Scientist: The target is a bacterial DNA alkylation repair protein: MSPARDGKEAEVAETTLTGTTVAEVMAELAELEDPKIRRVNEKHGDDHGVNLSKLRALAKRLKTQQELACRLWETGDTAARLLAILICRPKAFGRDQLDAMLREARSPKVHDWLVNYVVKKSPHAEDLRQTWSADQDPVVASAGWALTTERVAKKPEGLDLAGLLDVIEAQMKDAPDRLQWAMNHCLAQIGIEHAEHRARALDIGERLQVLKDYPTSPGCTSPFAPTWITEMVRRQGDR

The starting minibinder is: MVEEKLKEFKKKIKEIFEKYGNPASRIQKRFQLFKIYDKLNEEERKEFKELVKEKIYEEGEDDLIYKQL

All structures and binding changes here are computed predictions, not measurements.

The first variant is R26A/F31T. Binder Arg26 grazes target His185, while Phe31 rests against target Thr221, Glu231 and Met232. What happens?

Colleague: The predicted effect is negative, so the starting design stays. Ala26 has no stable partner. Thr31 touches target Cys220 and hydrogen-bonds to the Thr221 backbone but leaves Glu231 and Met232. That bond probably cannot make up for a ring's broad surface.

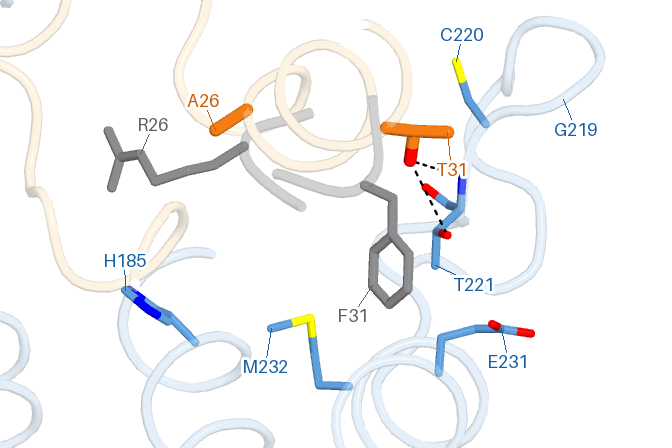
F31T and R26A near target His185, Thr221, Glu231 and Met232, with old side chains gray, new ones orange and target residues blue. Only one of the repeated predictions is pictured each time, with dashes for its possible hydrogen bonds; the text counts only contacts that most of the models share.

Scientist: What about Y20F/R30Y? Binder Tyr20 lies against target Cys220, and Arg30 hydrogen-bonds to target His185.

Colleague: This comes out ahead in the prediction and becomes the best design so far. Phe20 only brushes target Ser217 and Tyr30 finds no lasting partner, so their contacts don't explain it. The gain may be indirect, as binder Leu64 now meets target Thr149, Glu150 and His185.

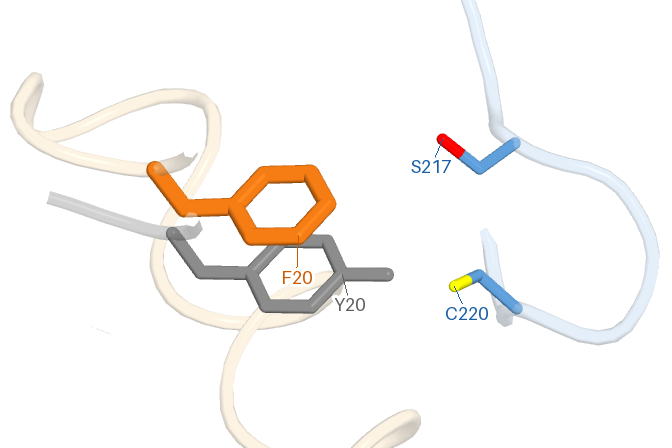
Y20F beside target Ser217 and Cys220.

Scientist: Next is E61D/D62W, in a binder loop. Both old residues skim target Asn116, and Asp62 also grazes Lys120 and His185.

Colleague: It is predicted to be strongly deleterious and is dropped. Asp61 makes only faint contact and Trp62 nothing steady. The binder repositions, and its Tyr57 loses backbone hydrogen bonds to target Arg56 and Tyr117. A bulky ring may not suit this acidic loop.

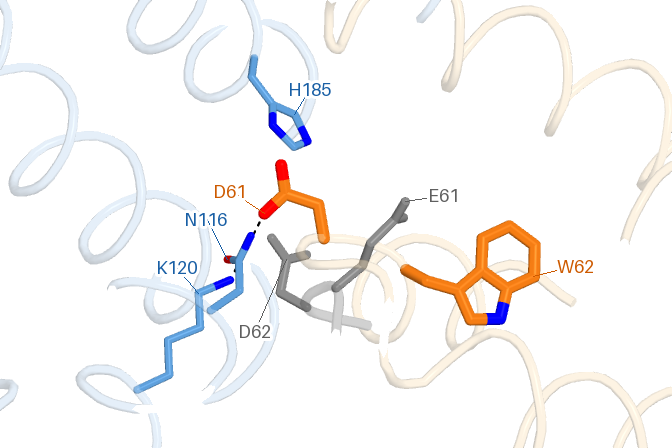
E61D and D62W near target Asn116, Lys120 and His185, with the old binder overlaid on the new pose.

Scientist: And I27F/Y57E? Binder Ile27 touches target Thr221, Pro223 and Trp228, and Tyr57 bonds through its backbone to target Arg56 and Tyr117.

Colleague: The pair is computed to be favorable, and both are carried forward. Phe27 settles against target Trp181 and His185, plausibly a good match of ring against rings. Glu57 keeps the backbone bonds, which need no particular side chain. Neither replacement can take the credit alone.

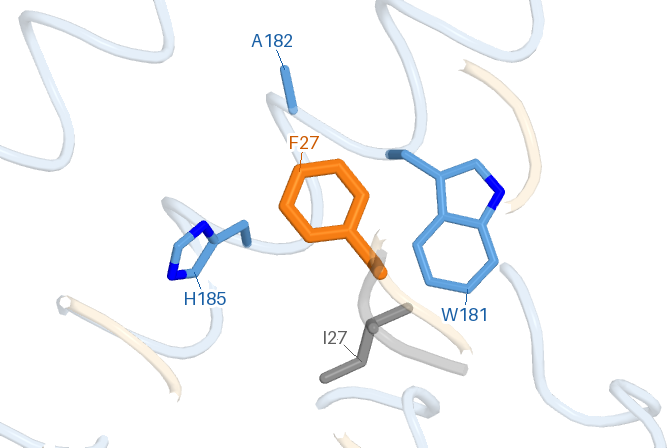
I27F near target Trp181 and His185, with the old binder overlaid on the new pose.

Scientist: In K35L/I65Y, binder Lys35 starts out hydrogen-bonded to target Ser217 and touching Cys220, with Ile65 against target His185 and Trp228. How does it fare?

Colleague: It falls far behind the best design so far in the prediction. Both new residues keep the same neighbors, but leucine cannot form the hydrogen bond. Binder Phe27 also loses target His185, perhaps crowded out by the larger Tyr65.

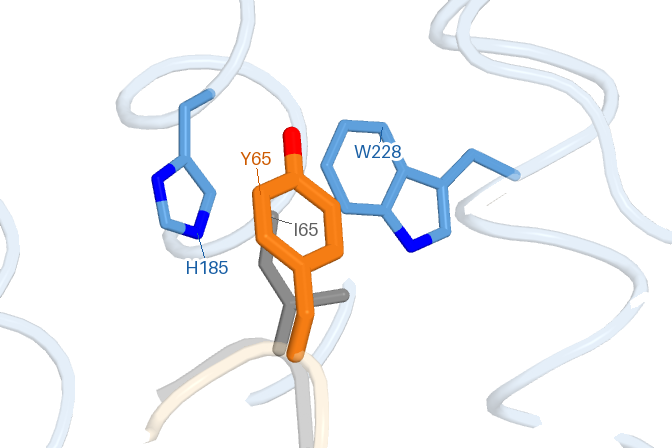
I65Y beside target His185 and Trp228.

Scientist: Then R26K/Q68Y. Binder Arg26 now forms a salt bridge with target Asp112 but sits near the like-charged Arg178. Gln68 hydrogen-bonds to target Trp228 and touches Met232.

Colleague: The predicted effect is positive, making this the best design so far. The binder reseats itself, with Lys26 against target His185 and Trp228. Tyr68 contacts target Ile192 and Met232, hydrogen-bonds to Gln189 and Glu193, and bonds through its backbone to Arg235 and Arg239. A ring tipped with a hydroxyl seems suited to this mixed nonpolar and polar patch, though leaving Arg178 may also help.

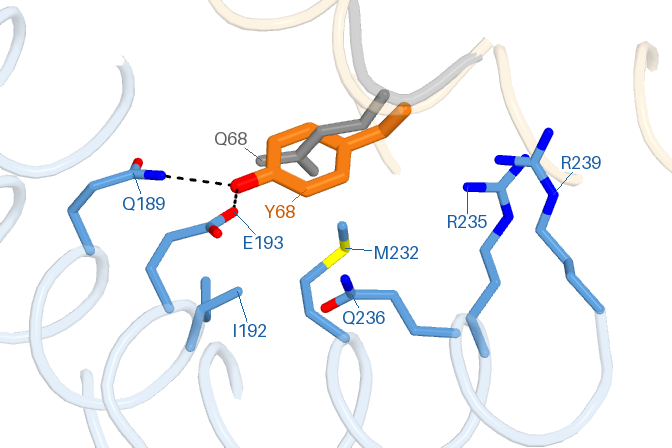
Q68Y among target Gln189, Ile192, Glu193 and Met232, with the old binder overlaid on the new pose.

Scientist: What does Q32E/F34I do? Binder Gln32 hydrogen-bonds to the backbone of target Gly219, and Phe34 leans on target Met232 and Arg235.

Colleague: It is computed to be unfavorable and is set aside. Glu32 trades Gly219 for a hydrogen bond to target Ser217 and contact with Cys220. Ile34 keeps both partners, but probably covers them less well than a flat ring.

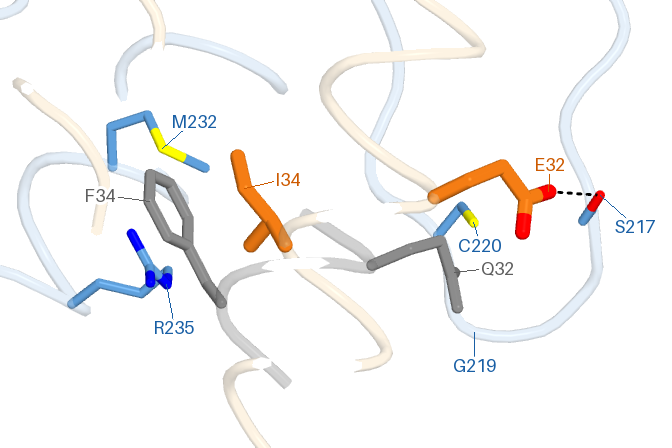
F34I and Q32E near target Ser217, Gly219, Cys220, Met232 and Arg235.

Scientist: How about F27R/L64R? Binder Phe27 now nestles among target Thr221, Trp228, Glu231 and Met232, and Leu64 touches target Glu150.

Colleague: The predicted effect is strongly negative, so neither stays. Arg27 retains only Trp228, while Arg64 reaches target Ala153 and approaches the positive Lys120. Lost nonpolar contact and charge repulsion could both contribute.

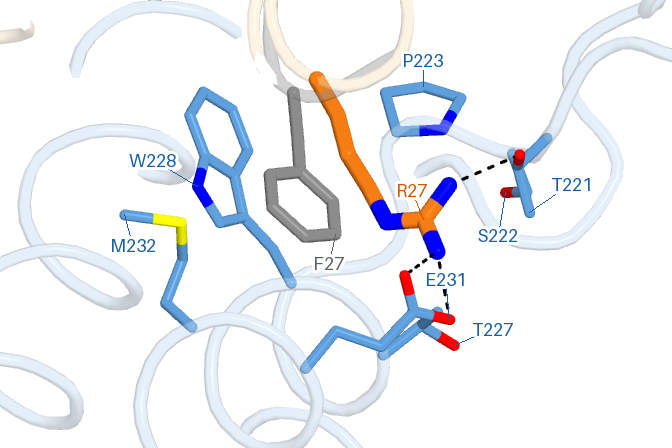
F27R near target Thr221, Trp228, Glu231 and Met232.

Scientist: Now S25L/F34L. Binder Ser25 sits against target Tyr214, and Phe34 against target Met232 and Arg235.

Colleague: This comes out behind in the prediction and is discarded. Both leucines keep those partners, but binder Gln28 loses target Tyr214 and its hydrogen bond to the Pro215 backbone. Extra bulk at 25 may displace it, and position 34 again lacks its ring.

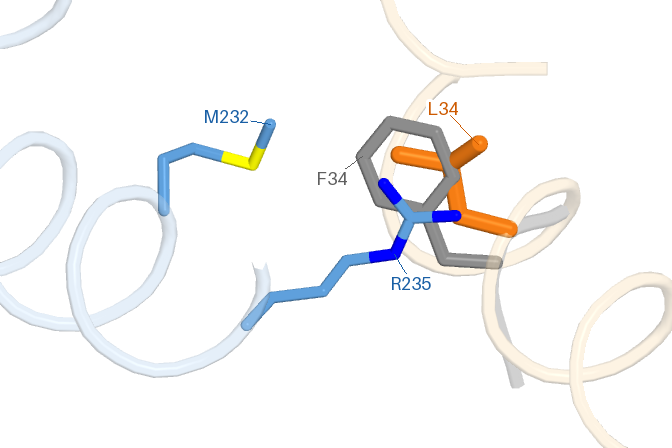
F34L beside target Met232 and Arg235.

Scientist: And A24I/Y68F? Binder Ala24 touches target Trp181 and Tyr214. Tyr68's contacts include hydrogen bonds to target Gln189 and Glu193.

Colleague: The prediction is sharply unfavorable, and the variant is dropped. Phe68 still touches target Ile192 and Met232 but, lacking the hydroxyl, loses both bonds. Ile24 adds target Leu211, yet binder Pro23, Ser25 and Gln28 lose contacts, suggesting crowding. Either change could be responsible.

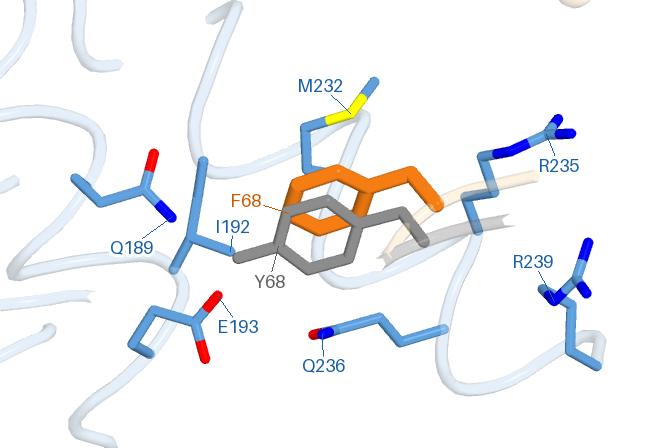
Y68F among target Gln189, Ile192, Glu193 and Met232.

Scientist: What of F27L/F31M? Binder Phe27 contacts target Thr221, Trp228, Glu231 and Met232, while Phe31 lies along target Cys220 and Thr221.

Colleague: It is predicted to be highly deleterious, so both rings stay. Leu27 touches only target Pro223 and Trp228, and Met31 only Thr221. Being hydrophobic is apparently not enough; aromatic size and shape seem to matter.

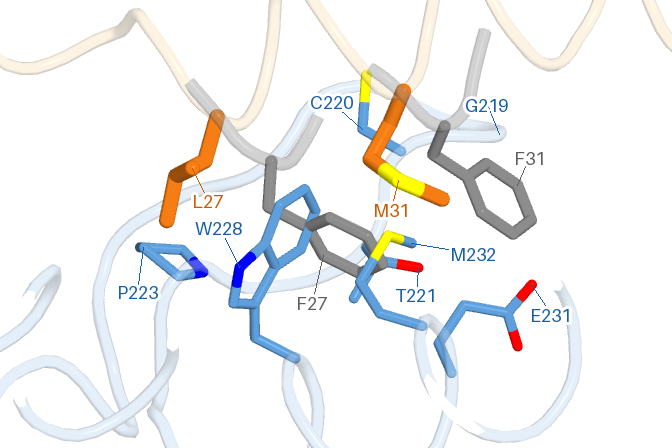
F27L and F31M near target Cys220, Thr221, Pro223 and Trp228.

Scientist: Next, K67L/Y68L. Binder Lys67 forms a salt bridge with target Glu193 and hydrogen-bonds to the Ala153 backbone. Tyr68 bonds to target Gln189 and Glu193.

Colleague: That lands far behind in the prediction and isn't kept. The binder shifts, with Leu67 just brushing target Met232 and Leu68 against Trp228 and Met232. Leucine side chains can make none of those polar bonds, which likely helped position this helix.

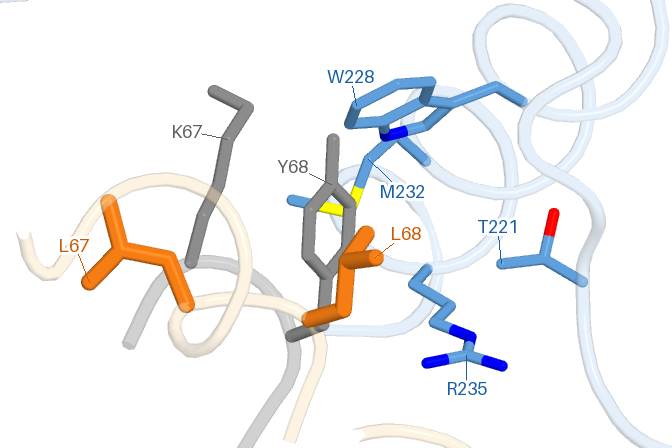
Y68L and K67L near target Trp228, Met232 and Arg235, with the old binder overlaid on the new pose.

Scientist: How does D38S/K67R compare? Binder Asp38 has a salt bridge with target Arg235, and Lys67 engages target Glu193 and Ala153.

Colleague: The computed effect is very unfavorable, and the best design so far stands. Ser38 has no steady partner, and Arg67 merely grazes target Ala153 and Lys154. Both salt bridges disappear. Arginine keeps the charge, so lysine's geometry may matter too.

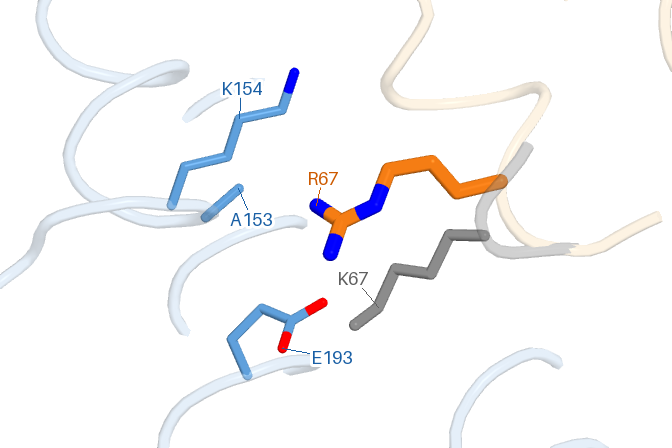
K67R near target Ala153, Lys154 and Glu193.

Scientist: Consider S25F/Q32W. Binder Ser25 touches target Tyr214, and Gln32 bonds to the target's Gly219 backbone.

Colleague: A large negative effect is predicted, so it is discarded. Phe25 stays on Tyr214, while Trp32 meets target Cys220 without the hydrogen bond. Binder Phe27 loses target Thr221 and Glu231, hinting that the added bulk disturbs the neighboring fit.

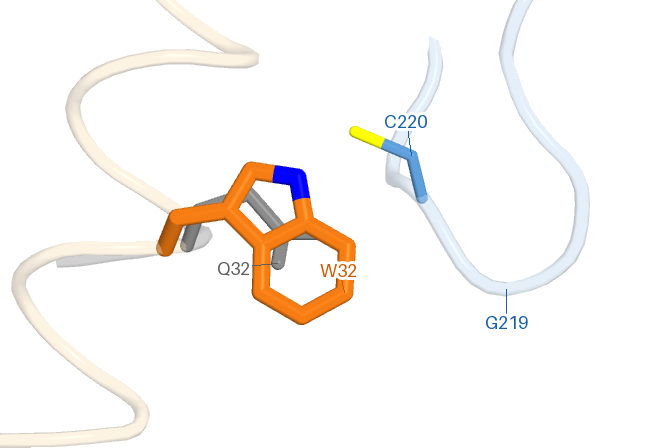
Q32W beside target Gly219 and Cys220.

Scientist: And K19G/N22Q? Binder Lys19 hydrogen-bonds to target Ser217, and Asn22 rests on target Trp181.

Colleague: This is predicted to be strongly deleterious and is dropped. Gly19 has no stable contact, Gln22 only skims target His44, and binder Pro23 also leaves Trp181. Glycine may loosen the helix, and glutamine may be too long for the following loop.

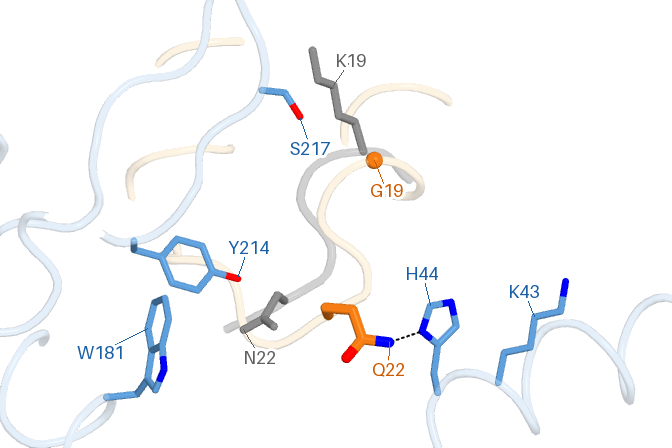
N22Q and K19G near target His44, Trp181 and Ser217.

Scientist: Which design is best overall?

Colleague: The one carrying Y20F/R26K/I27F/R30Y/Y57E/Q68Y. It comes out far ahead of the start in the prediction, with a confidently modelled interface.

Its sequence is: MVEEKLKEFKKKIKEIFEKFGNPASKFQKYFQLFKIYDKLNEEERKEFKELVKEKIEEEGEDDLIYKYL

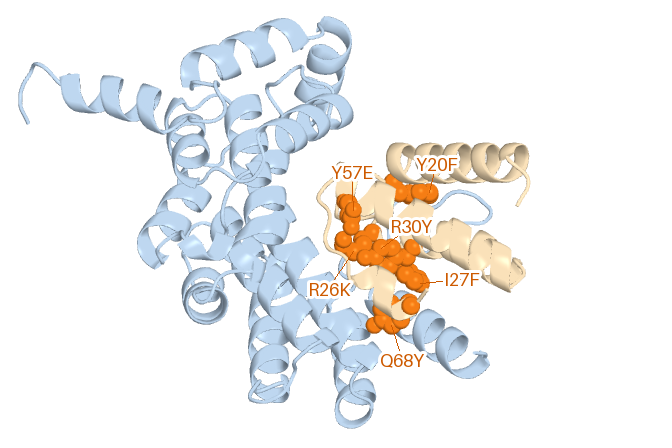
The final complex, with the target pale blue, the binder pale orange and side chains differing from the start as orange spheres.

Scientist: So what does this target want from a binder?

Colleague: Replacements came in pairs, so individual roles are inferred. The predictions favor phenylalanines at binder positions 27, 31 and 34, covering target Cys220, Thr221, Trp228, Met232 and Arg235. At 68 they favor tyrosine, combining nonpolar contact with hydrogen bonds to target Gln189 and Glu193.

Around these, they favor keeping binder Lys67 and Asp38 for salt bridges to target Glu193 and Arg235, and binder Lys19, Gln28, Gln32 and Lys35 for hydrogen bonds to the target loop from Pro215 to Thr221. Compact residues suit binder positions 22, 24 and 25, by target Trp181 and Tyr214, while binder residues 57 to 60 attach largely through their backbone.

The predictions disfavor giving up those aromatic rings, adding bulk to the binder's loops, bringing positive charge near target Lys120, and trading polar bonds for hydrophobic contact alone.